Interviewer: The starting design is an antibody Fv against archaeal ribosome-associated translation inhibitor RaiA.

Target: MEEESRKLGGNIELSGFRDIDSSSMIVLKKIIGNHARRISELAKKMENLHIILKPIHQREKSEKYEVHAKVLDGGKVYASEAVDRNLFVAIDDVLKRVQREME

Starting design: VH: QITLKESGPTLVKPTQTLTLTCTVSGFSLTSYSVHWIRQPPGKALEWLGVISRSGKKYYNAAFMSRLTITKDNSKNQVVLTMNNMDPVDTATYYCARFDFRSYALDYWGQGTLVTVSS VL: DIQMTQSPSSLSASVGDRVTITCKASQDVKYVLAWYQQKPGKAPKLLIYDATHLQTGVPDRFSGSGYGTDFTFTISSLQPEDIATYFCQQGARSPATFGQGTKLEIK

In silico complex, binder last:
């Protein structure tokens, strides 16, 4: 299945979220939006925030979400990753981690 | 069809200023960043700098004192200027497009060899 | 600056062989690692980004693995058209830095 990217407005792009249900996406957009504001305050000029939900490397008995985040602030790239069984926790964590890279 | 092409002099004397032009097609300079990279003969590629889609410039600290990158969005041109050239600056010079999805250089020019010698 | 060291610097292999190239970073670059192919007289071409993600339009015989400092690029079954120089690039820290390249030839 071909991966699909989409923009949330501004310079925020998501990849790998095609199969996430609409009610979860509503919550994810709020989490991402709150963090994007903080990232914009840290950046001199944020050109892109890209959040990637990686394909699941599953064990049949448990499932973990692996998420990556990248921020382009001018010519500088900041990157982070997080893994959690809870998608909302993974997204919150990855975005906190990329902020720490920018500090 | 996305293309980048470097043009400018192939021979420069020591202390002279090098000016190279990257002409792009198939994408807008207001939507993508363009990077400059060089490769001295037999050596690794060296990142020189970038001009962002908004016109902000970032340079490798090793070249910062003598490097300028500018662009003209309407002419689809990005210009590299490097002052005080030295024989060690002999290299193939590339421009390349930065893709925000991959955070990598997805299209490169074919490069132009610039020789610095008396 | 983060130094990227590729091994080997050159390599000869037969059509159908599995080819492996390694790239080591002097510091943690996490997953921010790309692989490029440059055929003689041609522009470099992006093959893999984020260490493991195949660029659109690139044949699936190409793959990448690794995280942190140790990365591997693999061609699962070498084809005649794969004659090229291959190089890695980290983008995790400014300035971006490149491996010295690996020249691949067909025996």

With each chain numbered sequentially, how does the binder sit?

Designer: Mostly across the target's strands. VH Tyr103 lies against target Asn48, Lys70 and Leu72, while VH Ser52 hydrogen-bonds to target Glu47. VL Tyr31 rests on target His68 and Ala79, and VL Asp50 pairs with target Lys70. All structures and binding effects here are predicted, not measured.

Interviewer: What's the binding outcome of VH Tyr103Gln?

Designer: A large predicted reduction. The tyrosine packs and hydrogen-bonds against target Asn48, Lys70 and Leu72, whereas the mutant cannot be placed reliably. Glutamine probably cannot replace the ring's broad surface.

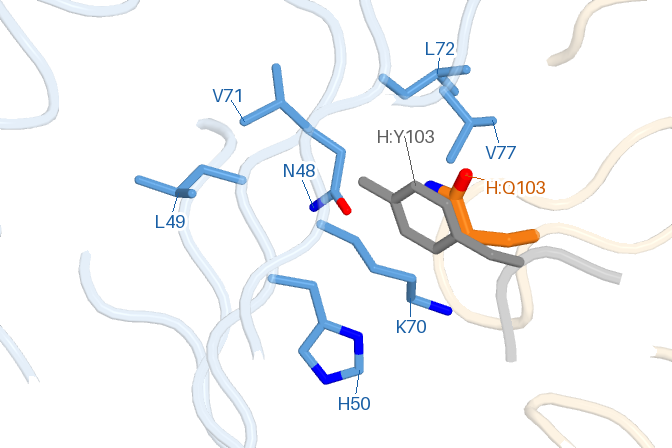
VH Tyr103Gln near target Asn48, Lys70 and Leu72, with the old side chain gray, the new orange and target residues blue. Each close-up shows one of several predicted models, with close polar atoms joined by dashes; the discussion ignores those that don't recur across predictions.

Interviewer: Does VH Ser52Ile/Ser54Thr/Phe98Tyr with VL Gly91Lys make the binder stick better?

Designer: No, predicted binding is far worse. VH Ser52 originally bonds to target Glu47, and the other positions only graze the target. With no dependable pose for the mutant, no single mutation can be blamed.

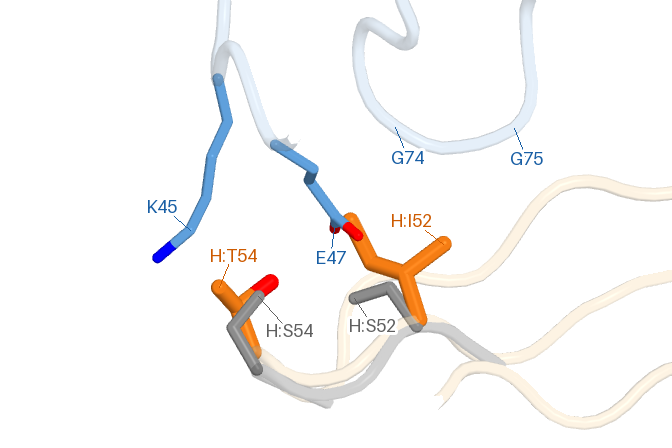
VH Ser52Ile/Ser54Thr overlaid on the parent's pose, near target Lys45 and Glu47.

Interviewer: Should I expect VH Ser52Lys to boost binding?

Designer: No, expect a steep decline. Lysine might seem a natural partner for target Glu47, yet no convincing pose emerges. The site may only have room for something small, like the hydrogen-bonding serine.

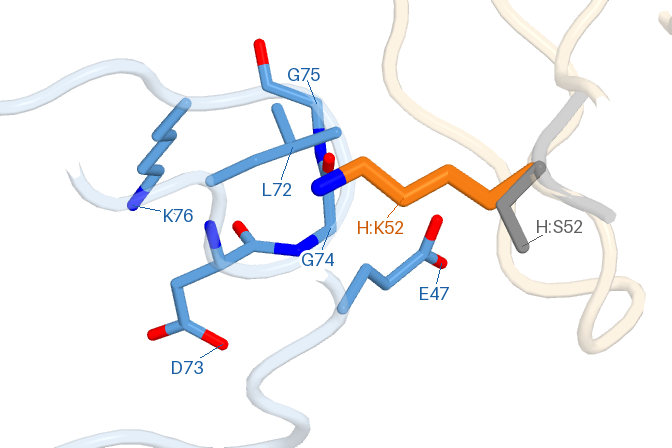
VH Ser52Lys overlaid on the parent's pose, near target Glu47 and Leu72.

Interviewer: If we introduce VH Lys56Arg with VL Arg93Glu, should the binder improve?

Designer: Yes, improvement is expected, and this becomes the parent sequence. Where lysine only brushes target Lys45, VH Arg56 packs against it and forms a salt bridge with target Glu47. VL Glu93 turns an unengaged position into a partner for target Lys76. Better charge matching plausibly outweighs the lost bridge between VH Arg101 and target Glu13, though neither mutation is isolated.

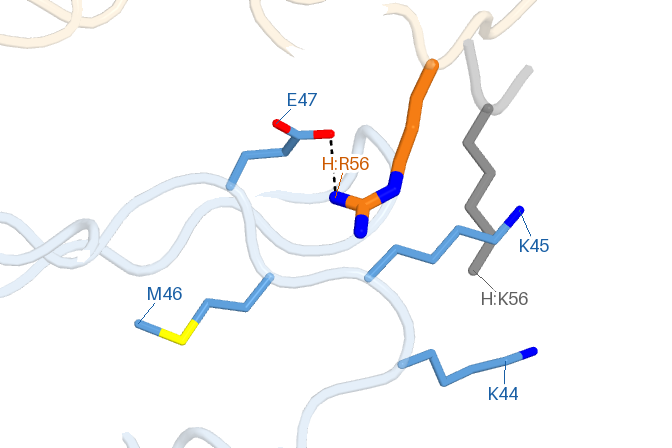
VH Lys56Arg beside target Lys45 and Glu47.

Interviewer: Would ordering VH Phe98Asn/Arg101Tyr/Tyr103Trp with VL Tyr31Glu give me a better binder?

Designer: No, a far worse one, by prediction. The original residues contact target Glu3, His50, Lys70 and Leu72, among others. The mutant has no trustworthy placement, so the individual effects stay unresolved.

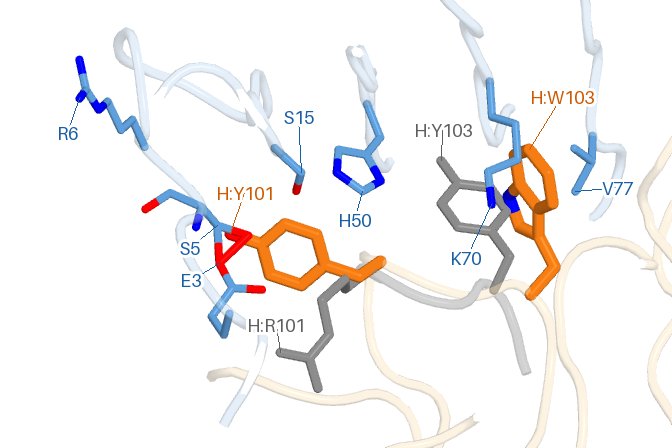
VH Arg101Tyr/Tyr103Trp overlaid on the parent's pose, near target Glu3, His50 and Lys70.

Interviewer: Is VH Arg53Gly/Tyr58Phe with VL Lys30Val/Tyr31Ala harmful or helpful to the complex?

Designer: Very harmful, as modelled. In the parent sequence, these VH residues hydrogen-bond to target Asn11 and Glu47, VL Lys30 pairs with target Glu101, and VL Tyr31 bonds to the target backbone. Stripping those polar groups together may explain why no clear pose remains.

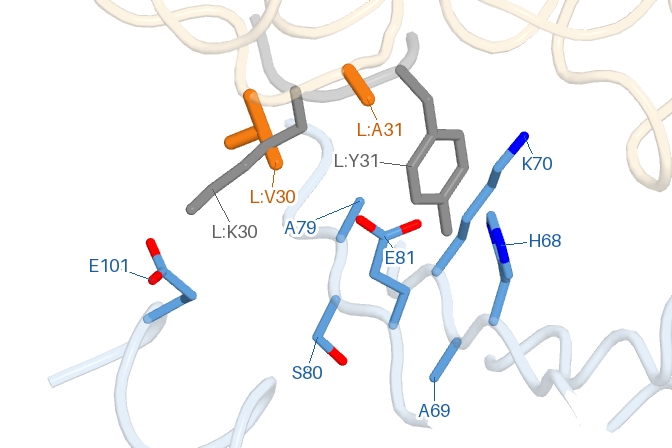
VL Lys30Val/Tyr31Ala near target His68, Ala79 and Glu101.

Interviewer: What's the binding outcome of VH Arg101Pro?

Designer: A large computed reduction. Arginine makes a salt bridge with target Glu3 and a backbone hydrogen bond to target His50. Proline loses both, though it still touches His50 and its backbone bonds to target Lys70. Its rigidity may distort the loop, since VH Tyr103 also stops packing against target Asn48.

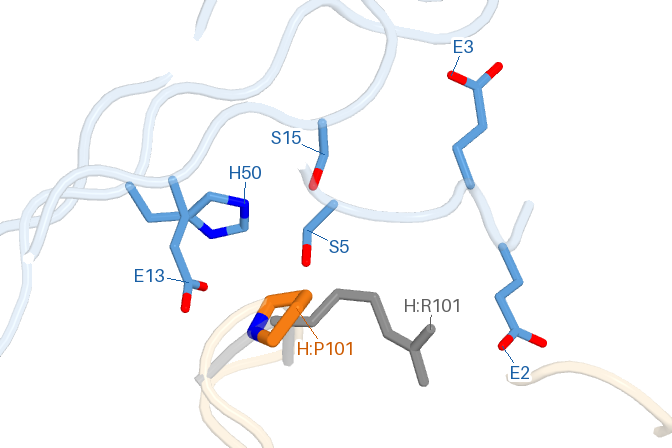
VH Arg101Pro near target Glu3 and His50.

Interviewer: Does VL Gly91Ser/Glu93Tyr make the binder stick better?

Designer: No, predicted binding is worse. VL position 91 skims target Val77 either way, but tyrosine gives up the salt bridge to target Lys76, and VL Ala92 loses its backbone bond to Val77. That suggests the glutamate helps hold this loop against the target.

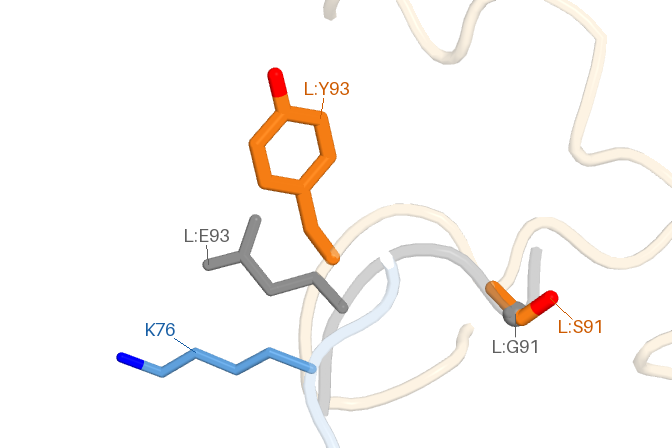
VL Gly91Ser/Glu93Tyr near target Lys76.

Interviewer: Should I expect VL Ala92Val to boost binding?

Designer: Yes, a boost is predicted, and valine joins the parent sequence. Both residues bond backbone to backbone with target Val77. Nearby, VL Ser94 gains a hydrogen bond to the backbone of target Gly75, while VH Tyr58 loses one to target Glu47. Valine favors extended backbones, so it may steady the strand-like pairing.

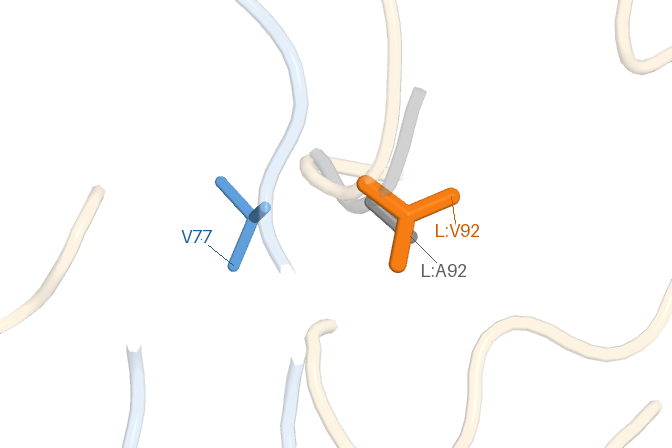
VL Ala92Val beside target Val77.

Interviewer: If we introduce VH Arg101Pro/Tyr103Met with VL His53Tyr/Val92Ala, should the binder improve?

Designer: No, expect a sharp decline. The binder shifts, methionine lacks the tyrosine's hydrogen bonds to target Asn48 and Leu72, proline loses the backbone bond to target His50, and alanine drops the one to target Val77. VL Tyr53 gains contacts with target Lys54, Pro55 and Glu66, apparently too little to compensate.

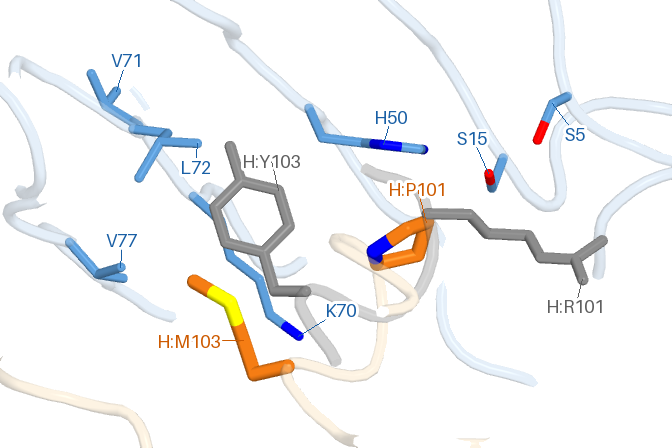
VH Arg101Pro/Tyr103Met near target His50, Lys70 and Val77.

Interviewer: Would ordering VH Arg56Thr with VL Tyr31Gln give me a better binder?

Designer: No, a roughly equivalent one is predicted, so the parent sequence stays. Threonine loses the bridge to target Glu47, and glutamine loses the ring's packing and its bonds to the target backbone. Possible compensation comes from removing a positive charge beside target Lys45, and from new hydrogen bonds linking VH Tyr58 to target Glu47 and VL His53 to target Lys54.

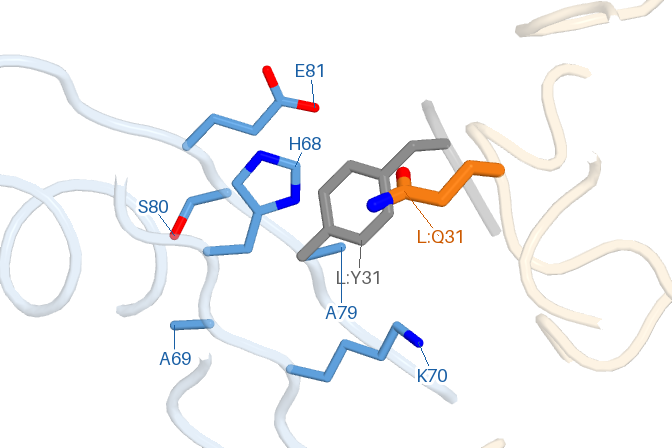
VL Tyr31Gln near target His68, Lys70 and Ala79.

Interviewer: Is VH Ser33Phe/Tyr58Leu/Phe100Thr with VL Tyr49His harmful or helpful?

Designer: Helpful, by prediction, and all four carry forward. VH Phe33 lies against target Glu47 and Leu72, where serine makes no lasting contact. VH Thr100 gives up packing on Leu72 but hydrogen-bonds to target Glu13. VH Leu58 largely withdraws from target Gly74 and Gly75, and VL position 49 stays unengaged. Covering Leu72 from another loop may free VH position 100 for polar bonding, but the credit cannot be divided.

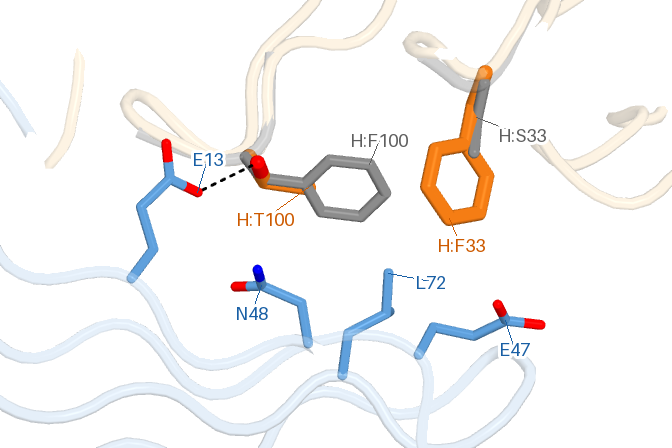
VH Ser33Phe/Phe100Thr near target Glu13, Glu47, Asn48 and Leu72.

Interviewer: What's the binding outcome of VL Lys30Phe?

Designer: A large predicted reduction. Both side chains touch target Ala79, but phenylalanine merely rests against target Glu101, where lysine forms a salt bridge. Leaving that carboxylate beside a nonpolar ring is probably costly.

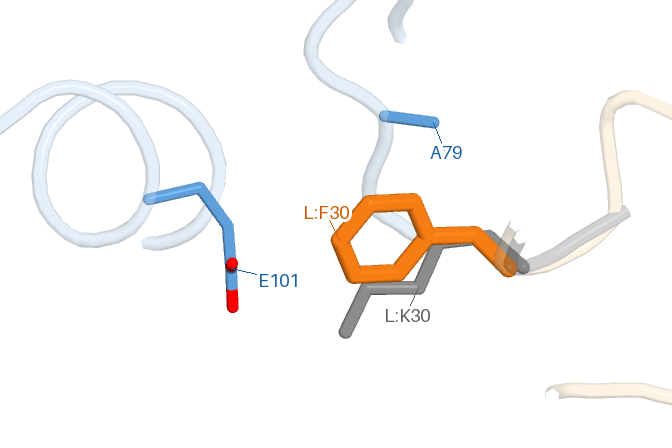
VL Lys30Phe beside target Ala79 and Glu101.

Interviewer: Does VH Leu58Ile make the binder stick better?

Designer: No, modelled binding stays roughly level, and leucine remains. A glancing contact with target Gly75 becomes packing against target Gly74, seemingly a minor exchange between similar hydrophobic residues.

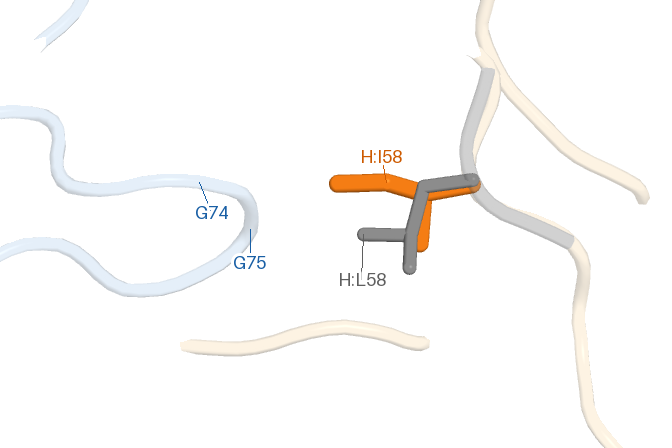
VH Leu58Ile beside target Gly74 and Gly75.

Interviewer: Should I expect VH Ser54Asn to boost binding?

Designer: No, expect no real change. Serine has no persistent target contact here, and asparagine only grazes target Glu47, probably too lightly to matter. The parent sequence keeps serine.

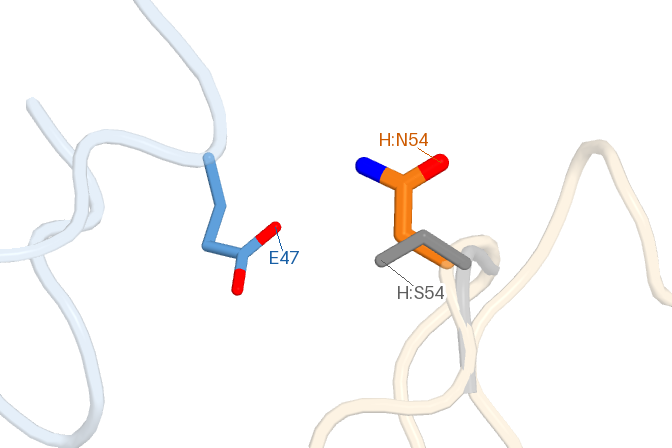
VH Ser54Asn near target Glu47.

Interviewer: Which design comes out best overall?

Designer: The one carrying VH Ser33Phe/Lys56Arg/Tyr58Leu/Phe100Thr and VL Tyr49His/Ala92Val/Arg93Glu. It is predicted to be far better than the start, with a confidently modelled interface.

Final design: VH: QITLKESGPTLVKPTQTLTLTCTVSGFSLTSYFVHWIRQPPGKALEWLGVISRSGRKLYNAAFMSRLTITKDNSKNQVVLTMNNMDPVDTATYYCARFDTRSYALDYWGQGTLVTVSS VL: DIQMTQSPSSLSASVGDRVTITCKASQDVKYVLAWYQQKPGKAPKLLIHDATHLQTGVPDRFSGSGYGTDFTFTISSLQPEDIATYFCQQGVESPATFGQGTKLEIK

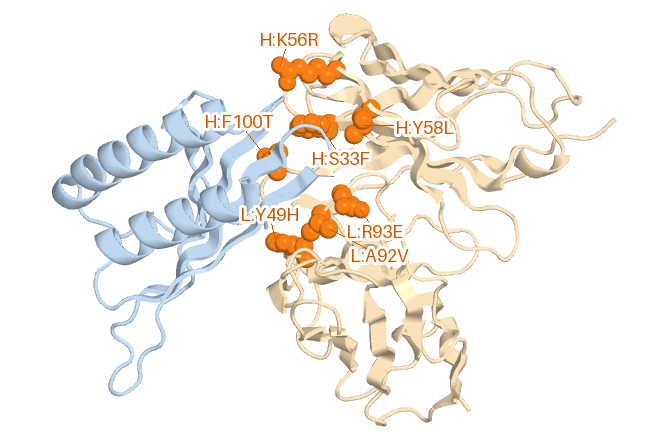
The final complex, with the target pale blue, the binder pale orange and side chains that differ from the start as orange spheres.

Interviewer: What does this target want from a binder?

Designer: The predictions favor tyrosine at VH 103, packing and hydrogen-bonding over target Asn48 and Leu72, with matched charges around it. The clearest pair is VL Lys30 with target Glu101, followed by VL Glu93 with target Lys76. VL Asp50 and VH Arg56 meet target Lys70 and Glu47 respectively, though their separate worth is unknown.

They also favor valine at VL 92 along the backbone of target Val77 and, as part of a combined change, aromatic VH Phe33 with small, polar VH Thr100. VL Tyr31 covers target His68 and Ala79, but glutamine is tolerated there alongside VH Arg56Thr. VH positions 54 and 58 accept conservative swaps.

The predictions argue against bulk at VH 52, proline at VH 101, replacing VH Tyr103, and trading the charge at VL 30 or VL 93 for an aromatic ring.